# A nanobody at the surface of an IclR family regulator

The starting design was a 117-residue nanobody, modelled against a mostly helical face of a DNA-binding IclR family transcriptional regulator from Actinomycetes. Every structure and every verdict on binding here came from computation, and none from measurement.

Target sequence: MSTAAGEDRLLAVAAPVLMQLRDLTGESAQLYRRQGDERVCVAAAERASGLRDTVPVGSALPMGAGSAAQILLAWEEPDRLHRGLRGAKFSAATLASVRRRGWAHSVGEREQGVASVSAPIRGSGGKVIAAVSVSGPIERLTRAPGRLHAVPVMAAAERITEAMRRTS

Starting binder sequence: EVQLVESGGGLVQPGGSLRLSCAASGGTIRNSIMGWFRQAPGKEREFVAAILVSKGITAYADSVKGRFTISADNSKNTAYLQMNSLKPEDTAVYYCAKDDDGDYDDWGQGTLVTVSS

Folding the sequences together gives this model.
């Protein structure tokens, strides 16, 4: 009951934020949740035209690669964290840095030619419940995608987190 | 060789305000993320606030949102942290950091803020 109602509310809150993030950055924006050993794109606002990253809603992606995977794993309990790090393209040290700075980046980790930036969405009690991302070609995002996108992505994550905590 | 110098720390009573400054030299902040972090005694350094200077977009830690404001002045090559409604739990050494490439590589030496009666 609460999980289904919470997911509906998360999607409703996130949809306008993803559209604003896409418009602000010029890149596709996505919302991911963890489901078992995968992360699932549960909402997206795709860049309208041109070369872009396309992640269909409902797509399942591995937990061992990508900036959203880093976000979803960085604050996990030790058993799930160790399981997630097996075979991952990122290290425990990378996840420690993610926890400190509050955002994650990835260049060519999940897919050659794609870079991304992600930040955590938190529920009551501070637990990470989802990740918001922007992604696109390295030609536009560069090999340092956080330079332009980390703060906008963090701000988007904040807005969704705040909205999730309100009772209205 | 970028240098960051924080200033403005001190002792303040609960409910008071302080403004921290972070003056940069040896490089411009215009195209950078400027961030503030803090480290309380016995705790790990934690994120406080960041600004993408070129666009003025800001982000804040949950614990300070609504009370702290980060800003930047390109003409003075300086970032600021306005801290209002200070609480004893805000007591920490505050560090300024500059990020050009996805990692905060340049750090200041810190300025102590003590919030106590």
């Amino acid at each position: 009951m609460s999980t289904a109602a919470g997911e509906d509310r998360l999607l409703a809150v996130a949809a306008p934020v993803l559209m604003q993030l896409r418009d602000l950055t010029g890149e596709s924006a996505q919302l991911y949740r963890r489901q078992g050993d995968e992360r699932v794109c549960v909402a997206a606002a795709e860049r309208a035209s041109g070369l872009r990253d396309t992640v269909p809603v409902g797509s399942a992606l591995p937990m061992g690669a990508g900036s959203a995977a880093q976000i979803l794993l960085a604050w996990e309990e030790p058993d799930r964290l160790h399981r997630g790090l097996r075979g991952a393209k990122f290290s425990a040290a990378t996840l420690a840095s993610v926890r400190r700075r509050g955002w994650a980046h990835s260049v060519g980790e999940r897919e050659q030619g794609v870079a991304s930036v992600s930040a955590p969405i938190r529920g009551s009690g501070g637990k990470v419940i989802a990740a918001v991302s922007v992604s696109g070609p390295i030609e536009r995002l560069t090999r340092a995608p956080g330079r332009l996108h980390a703060v906008p992505v963090m701000a988007a994550a904040e807005r969704i987190t705040e909205a999730m905590r309100r009772t209205s | 060789e970028v240098q960051l110098v924080e200033s403005g720390g001190g002792l303040v009573q609960p409910g008071g305000s302080l403004r921290l400054s972070c003056a940069a030299s040896g490089g411009t902040i215009r195209n950078s993320i400027m961030g503030w972090f803090r480290q309380a005694p016995g705790k790990e350094r934690e994120f406080v606030a960041a600004i993408l200077v070129s666009k003025g977009i800001t982000a804040y830690a949950d614990s300070v949102k609504g009370r702290f404001t980060i800003s930047a002045d390109n003409s003075k090559n300086t970032a600021y942290l306005q801290m209002n409604s200070l609480k004893p739990e805000d007591t920490a050494v505050y560090y300024c950091a500059k990020d050009d490439d996805g990692d905060y590589d340049d750090w200041g030496q810190g300025t102590l803020v003590t919030v106590s009666s």

Residues are numbered sequentially along each chain, without an antibody numbering scheme.

The binder's CDR1 and CDR2 loops gathered around a hydrophobic patch. Binder I33 lay against target R147 and V151, binder L52 against target L148, V151 and P152, and binder I57 against target L24, V151 and P152. Binder F47 and A59 both rested on target M154. Along the polar edge, binder Y60 made a backbone hydrogen bond to target E158, while salt bridges joined binder D62 to target R165 and binder K65 to target E158 and E162.

Each new design was made from the best so far, called the working design.

## CDR2 and the edge of CDR3

The first design carried A50Y+L52G+D99G. Binder L52 sat in the hydrophobic patch, whereas A50 only grazed target V151 and D99 grazed target W103. With these edits, predicted binding was severely impaired relative to the start. No reliable pose emerged. Glycine may have left a hollow where leucine had been, or tyrosine may have crowded the patch, but the effects could not be separated.

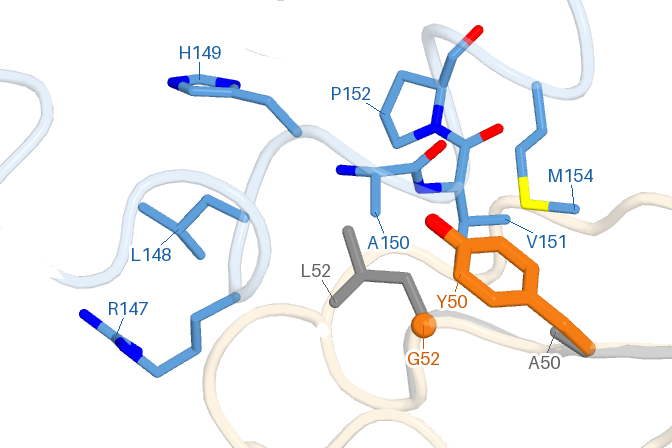
L52G and A50Y near target L148, V151 and P152, with the variant laid onto the earlier pose, old side chains in gray, new ones in orange and target residues in blue. The close-ups each come from a single predicted structure, whose polar contacts are dashed; the text follows the consensus of the predictions, so the two can differ.

I57L+D101R changed the isoleucine on target L24, V151 and P152, and an aspartate that brushed target A144. Next to the working design, this variant was predicted to bind far worse, and its placement was uncertain. Leucine branches at a different carbon from isoleucine, and arginine reverses the aspartate's charge, so either shape or electrostatics could have been responsible.

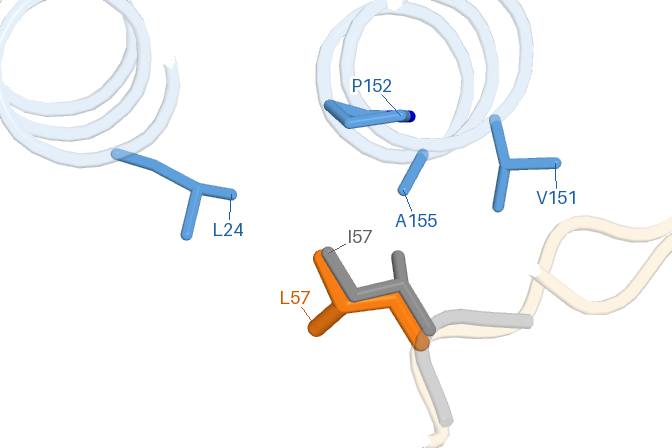
I57L beside target L24, V151, P152 and A155.

A59H+D100E+D101F replaced the alanine on target M154 and aspartates lightly touching target R147 and A144. Set against the working design, the variant was a much weaker binder in the prediction. It found no convincing pose. All three side chains had grown, which made crowding one possible cause.

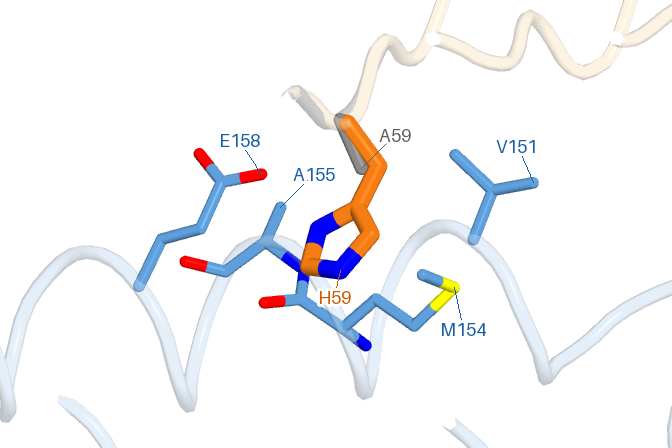
A59H near target M154, A155 and E158, with the variant laid onto the earlier pose.

D101L altered only the aspartate that skimmed target A144. Its computed binding, versus the working design, was much weaker, with no dependable pose. So faint a contact did not explain the loss. The aspartate may have supported the shape of CDR3, or its negative charge may have suited an arginine-rich target surface.

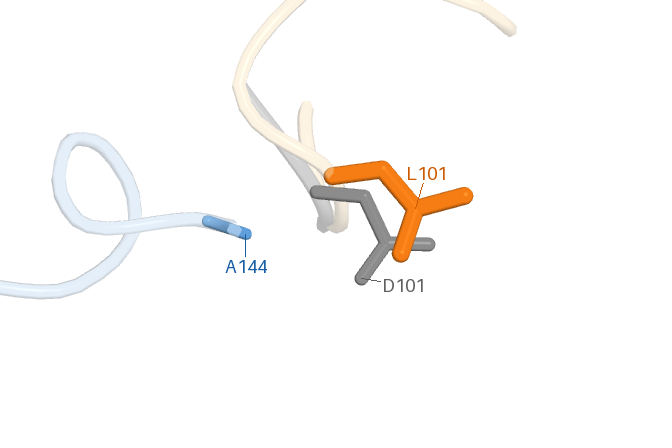
D101L next to target A144.

A59Y, another single edit, replaced the methyl group resting on target M154. One would expect this variant to bind far more weakly than the working design. It could not be placed with confidence, and a likely reading is that the site had little room for more than alanine. The starting sequence remained the working design.

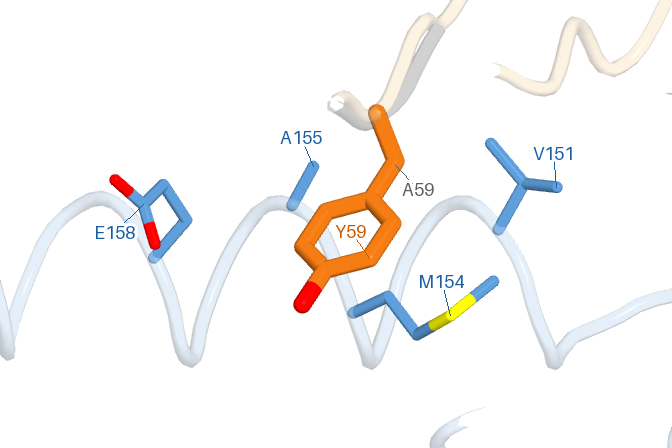
A59Y among target V151, M154, A155 and E158.

## CDR1 and CDR2 around target V151

I33F+L52E+D101G changed the binder's I33 and L52, which shared target V151, along with the aspartate near target A144. Carrying these edits, the binder was greatly impaired in predicted binding relative to the working design. No trustworthy pose resulted. Burying glutamate against nonpolar groups is usually costly, though the bulky phenylalanine or the missing aspartate could have mattered as much.

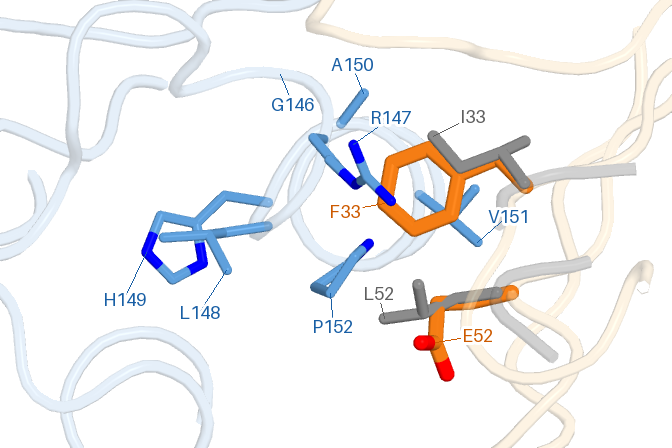
I33F and L52E near target R147, L148, V151 and P152.

R30S+I33V removed an arginine with no lasting target contact and shortened the isoleucine on target R147 and V151. Next to the working design, the variant was predicted to bind better, and both edits were carried forward. Binder S30 also lacked a steady partner, while V33 kept its packing on target V151 but no longer leaned on R147. Binder D100 gained a backbone hydrogen bond to that arginine. The smaller valine perhaps let CDR3 settle closer, although shedding a positive charge may also have helped.

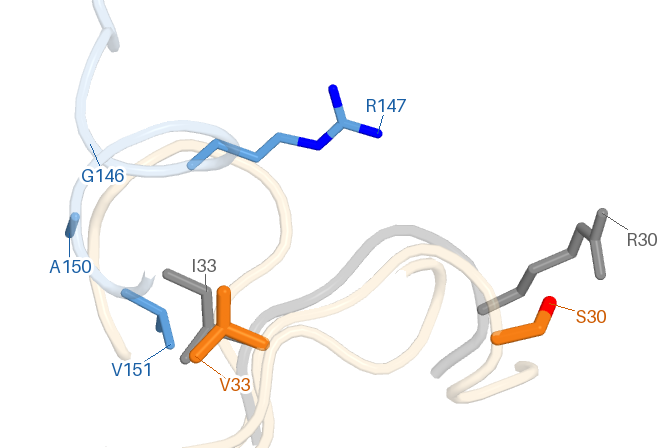
I33V and R30S, with target G146, R147, A150 and V151.

L52F+I57L+A59P reworked the CDR2 residues covering target L24, V151, P152 and M154. Set against the new working design, it was modelled as a far weaker binder, and its pose was unresolved. Every replacement was nonpolar, which suggested that hydrophobicity alone was insufficient. Side-chain shape probably mattered, and proline could have distorted the backbone.

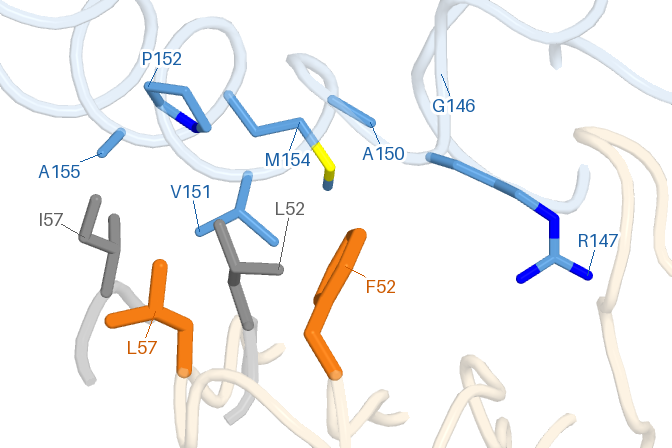
L52F and I57L near target V151, P152 and M154.

A50E+T58D put acids at lightly engaged positions: binder A50 grazed target V151, and binder T58 grazed target V151, A155 and E158. Versus the working design, predicted binding was much weaker. The binder adopted a different pose, in which its E50 formed salt bridges with target R100 and R101 and its D58 had no steady partner. The acids may have been unwelcome beside the original patch, and attractive new contacts did not amount to a better interface.

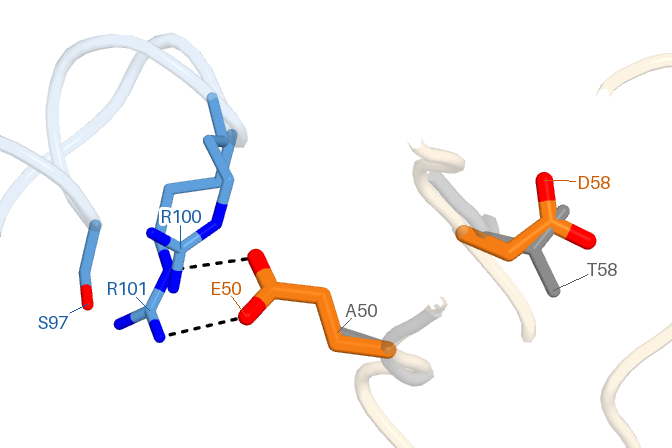
A50E and T58D near target S97, R100 and R101, with the old binder laid onto the new pose.

V33L+I57L+D101L placed leucine at two positions on the target's V151 patch and at one skimming target A144 and R147. One would expect this variant to bind much more weakly than the working design. No credible pose was found. D101L had been damaging alone and might have sufficed here, so little could be learned about the other leucines.

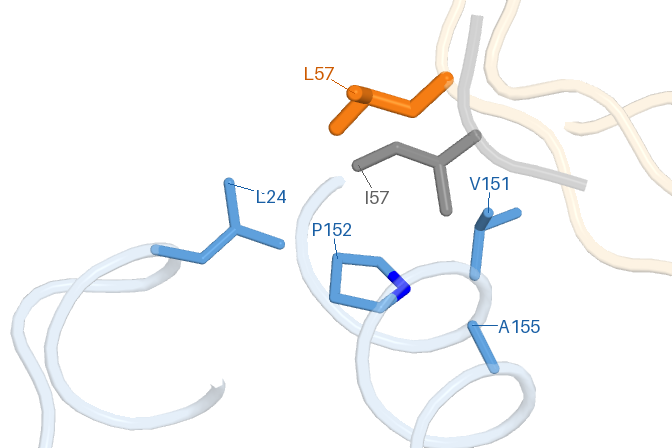
I57L with target L24, V151, P152 and A155.

## CDR3 and the surface around target W103

V33A+D100T+G102E trimmed the valine on target V151, replaced the aspartate hydrogen-bonded to target R147, and added a side chain to a glycine loosely touching target W103, A144, G146 and R147. With these edits, predicted binding improved on the working design, and all three were kept.

Binder A33 now only brushed the target, but binder T100 hydrogen-bonded to target W103. Binder E102 made a hydrogen bond to target S97 and a salt bridge to target R100, and lay against target R101. Elsewhere, binder E44 paired with target R100 and binder K55 reached target L24. This broader footprint plausibly outweighed the reduced packing at position 33.

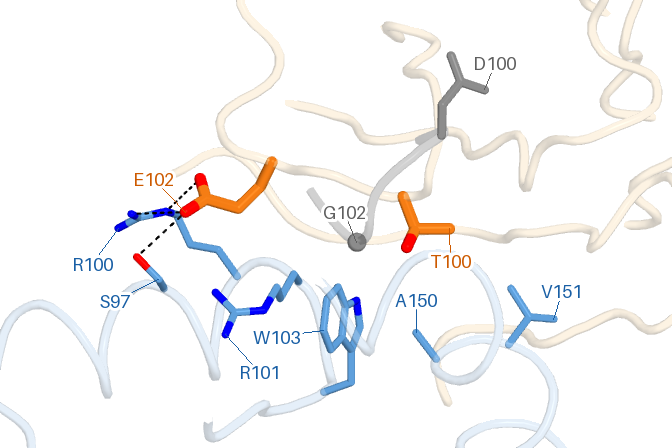
G102E and D100T near target S97, R100, R101 and W103, with the old binder laid onto the new pose.

A33V+D99M+T100D reversed two of those edits and replaced binder D99, by then salt-bridged to target R147. The outgoing alanine had grazed target R147 and V151, and the threonine had bonded to target W103. Next to the working design, this variant was predicted to bind better, and it took over that role.

Binder V33 again packed against target V151, binder M99 lay on target W103, and binder D100 only skimmed target R147. Binder E102 now engaged target W103 and H105, while binder F37 and E44 lost their hold on target R101 and R100, respectively. Methionine's flexible, sulfur-bearing chain suits an aromatic face and may have contributed, though it was not tested alone.

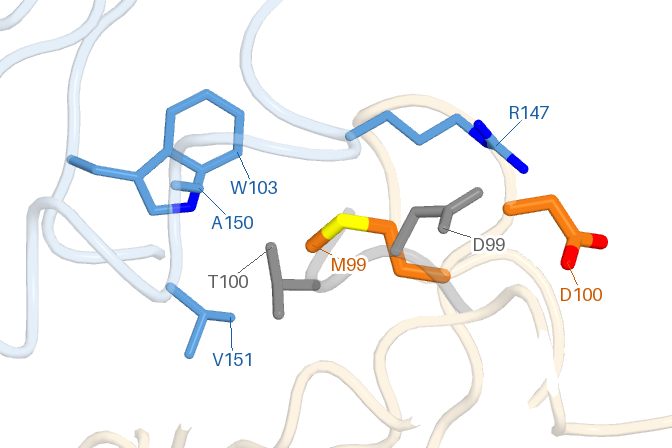
D99M and T100D near target W103, R147 and V151.

I57R+E102G changed the isoleucine on target L24, V151 and P152, and the glutamate that lay along target W103 and A144 to G146, hydrogen-bonding to target H105 and the G146 backbone. Set against the working design, the variant was a far weaker predicted binder.

Binder R57 retained only target L24, binder L52 lost target P152, and the glycine made only faint contact. Gains elsewhere, including a salt bridge from binder D103 to target R101, did not compensate. Arginine probably disturbed the hydrophobic patch, and glycine may have loosened CDR3.

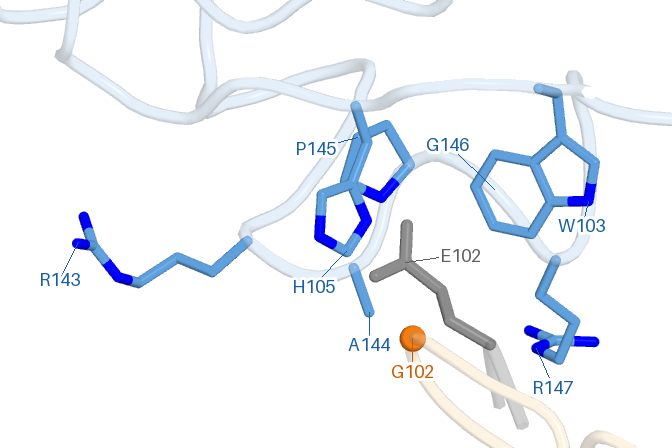
E102G beside target W103, H105, A144 and G146.

E102A cut the same glutamate, with its bonds to target H105 and G146, back to a methyl group. Versus the working design, computed binding was stronger, and the edit was retained. The alanine just brushed target W103, H105 and A144, while binder D103 gained a salt bridge to target R101. The glutamate's hydrogen bonds may not have repaid the cost of stripping water from its charge. This also made I57R the likelier cause of the preceding loss, though glycine and alanine need not behave alike.

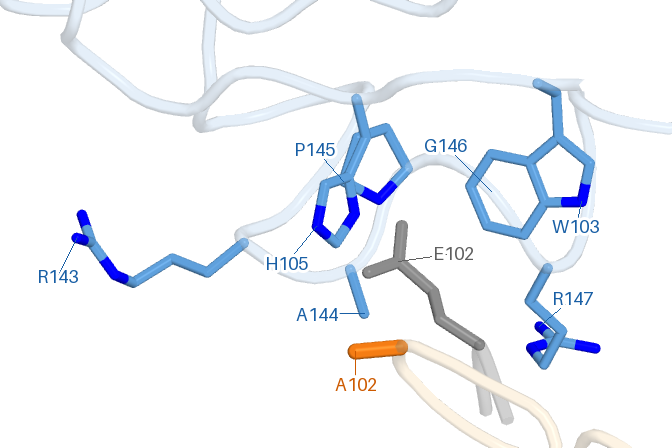
E102A beside target W103, H105, A144 and G146.

## Target R147 and the neighboring hydrophobic patch

N31H replaced a CDR1 asparagine that made a backbone hydrogen bond to target R147. One would expect this variant to bind about as tightly as the working design, and it was not adopted. Histidine preserved the bond, consistent with a contact that depended little on the binder's side chain.

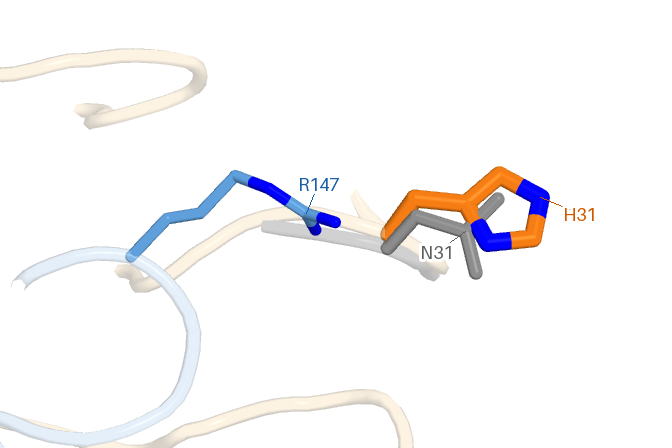
N31H next to target R147.

I57L+M99D changed the isoleucine on target L24, V151 and P152, and the methionine on target W103. Carrying this pair, the binder was heavily impaired in predicted binding relative to the working design. Binder L57 kept target L24 and P152 but lost V151, and binder D99 left the tryptophan, merely grazing target R147. Nonpolar packing had thinned in separate places, and either loss could have driven the result.

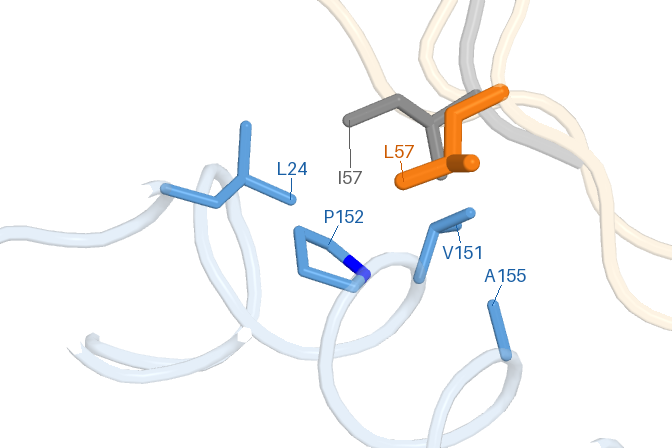
I57L among target L24, V151, P152 and A155.

N31T+A50M+T58I replaced the asparagine bonded to target R147, an alanine grazing target V151, and a threonine grazing target V151 and A155. Next to the working design, the variant was predicted to bind worse. Binder M50 reached target W103, V151 and M154, while binder I58 stayed peripheral and T31 lacked the hydrogen bond. Binder F47 also lost target R101, and binder L52 lost target P152. The methionine may have made its contacts by displacing its neighbors.

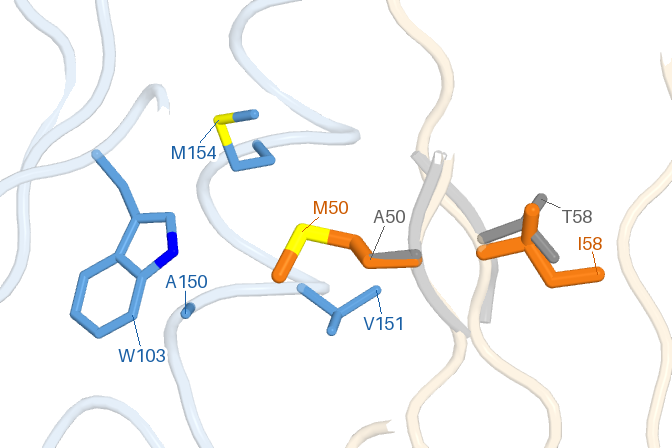
A50M and T58I near target W103, V151 and M154.

L52Y+I57S+Y104F changed the CDR2 pair on target V151 and P152, plus a tyrosine lightly touching target W103. Set against the working design, it was a much weaker binder in the prediction, with no well-defined pose. Tyrosine may have been too large for position 52 and serine too small and polar for 57, while the part played by Y104F remained unknown.

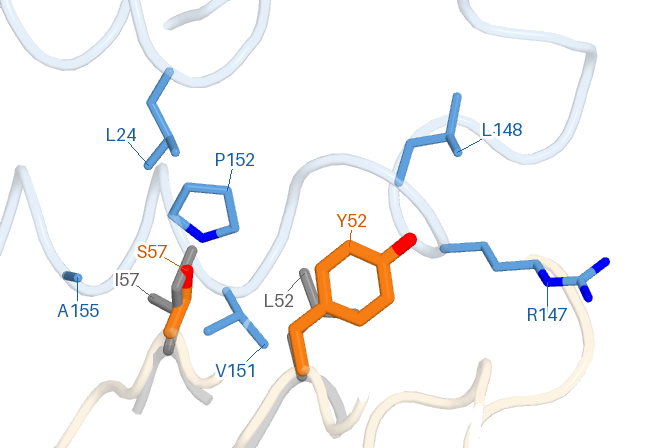
L52Y and I57S near target L24, L148, V151 and P152.

## The whole interface

The best design overall was the one produced by E102A. It differed from the start by R30S+I33V+D99M+G102A, had a confidently modelled interface, and was predicted to bind far better than the starting design.

Final binder sequence: EVQLVESGGGLVQPGGSLRLSCAASGGTISNSVMGWFRQAPGKEREFVAAILVSKGITAYADSVKGRFTISADNSKNTAYLQMNSLKPEDTAVYYCAKMDDADYDDWGQGTLVTVSS

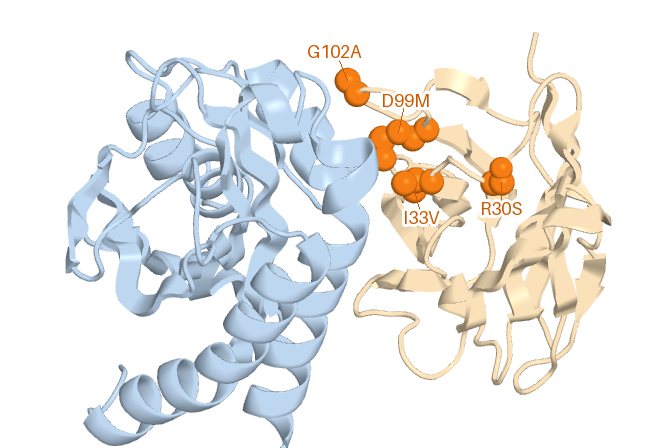
The final complex, with the target in pale blue, the binder in pale orange and side chains that differ from the start as orange spheres.

The predictions favored closely fitted aliphatic side chains over the target's L24, L148, V151, P152 and M154: valine at binder position 33, leucine at 52, isoleucine at 57, and alanine at 50 and 59. Every design that changed 50, 52 or 57 fared worse, although none of those positions was edited alone.

In CDR3, they favored methionine at 99 against target W103, aspartate at 101, and alanine over glutamate at 102, with binder D103 paired to target R101. Binder position 31 accepted asparagine or histidine for its backbone bond to target R147. Framework residues completed the modelled interface, though no edit tested them: binder F37 and F47 met target R100 and R101, and binder Y60, D62 and K65 lined target E158, E162 and R165.

The predictions argued against putting charged or bulky residues on the hydrophobic patch, enlarging binder A59, or replacing binder D101 merely because its contacts looked slight.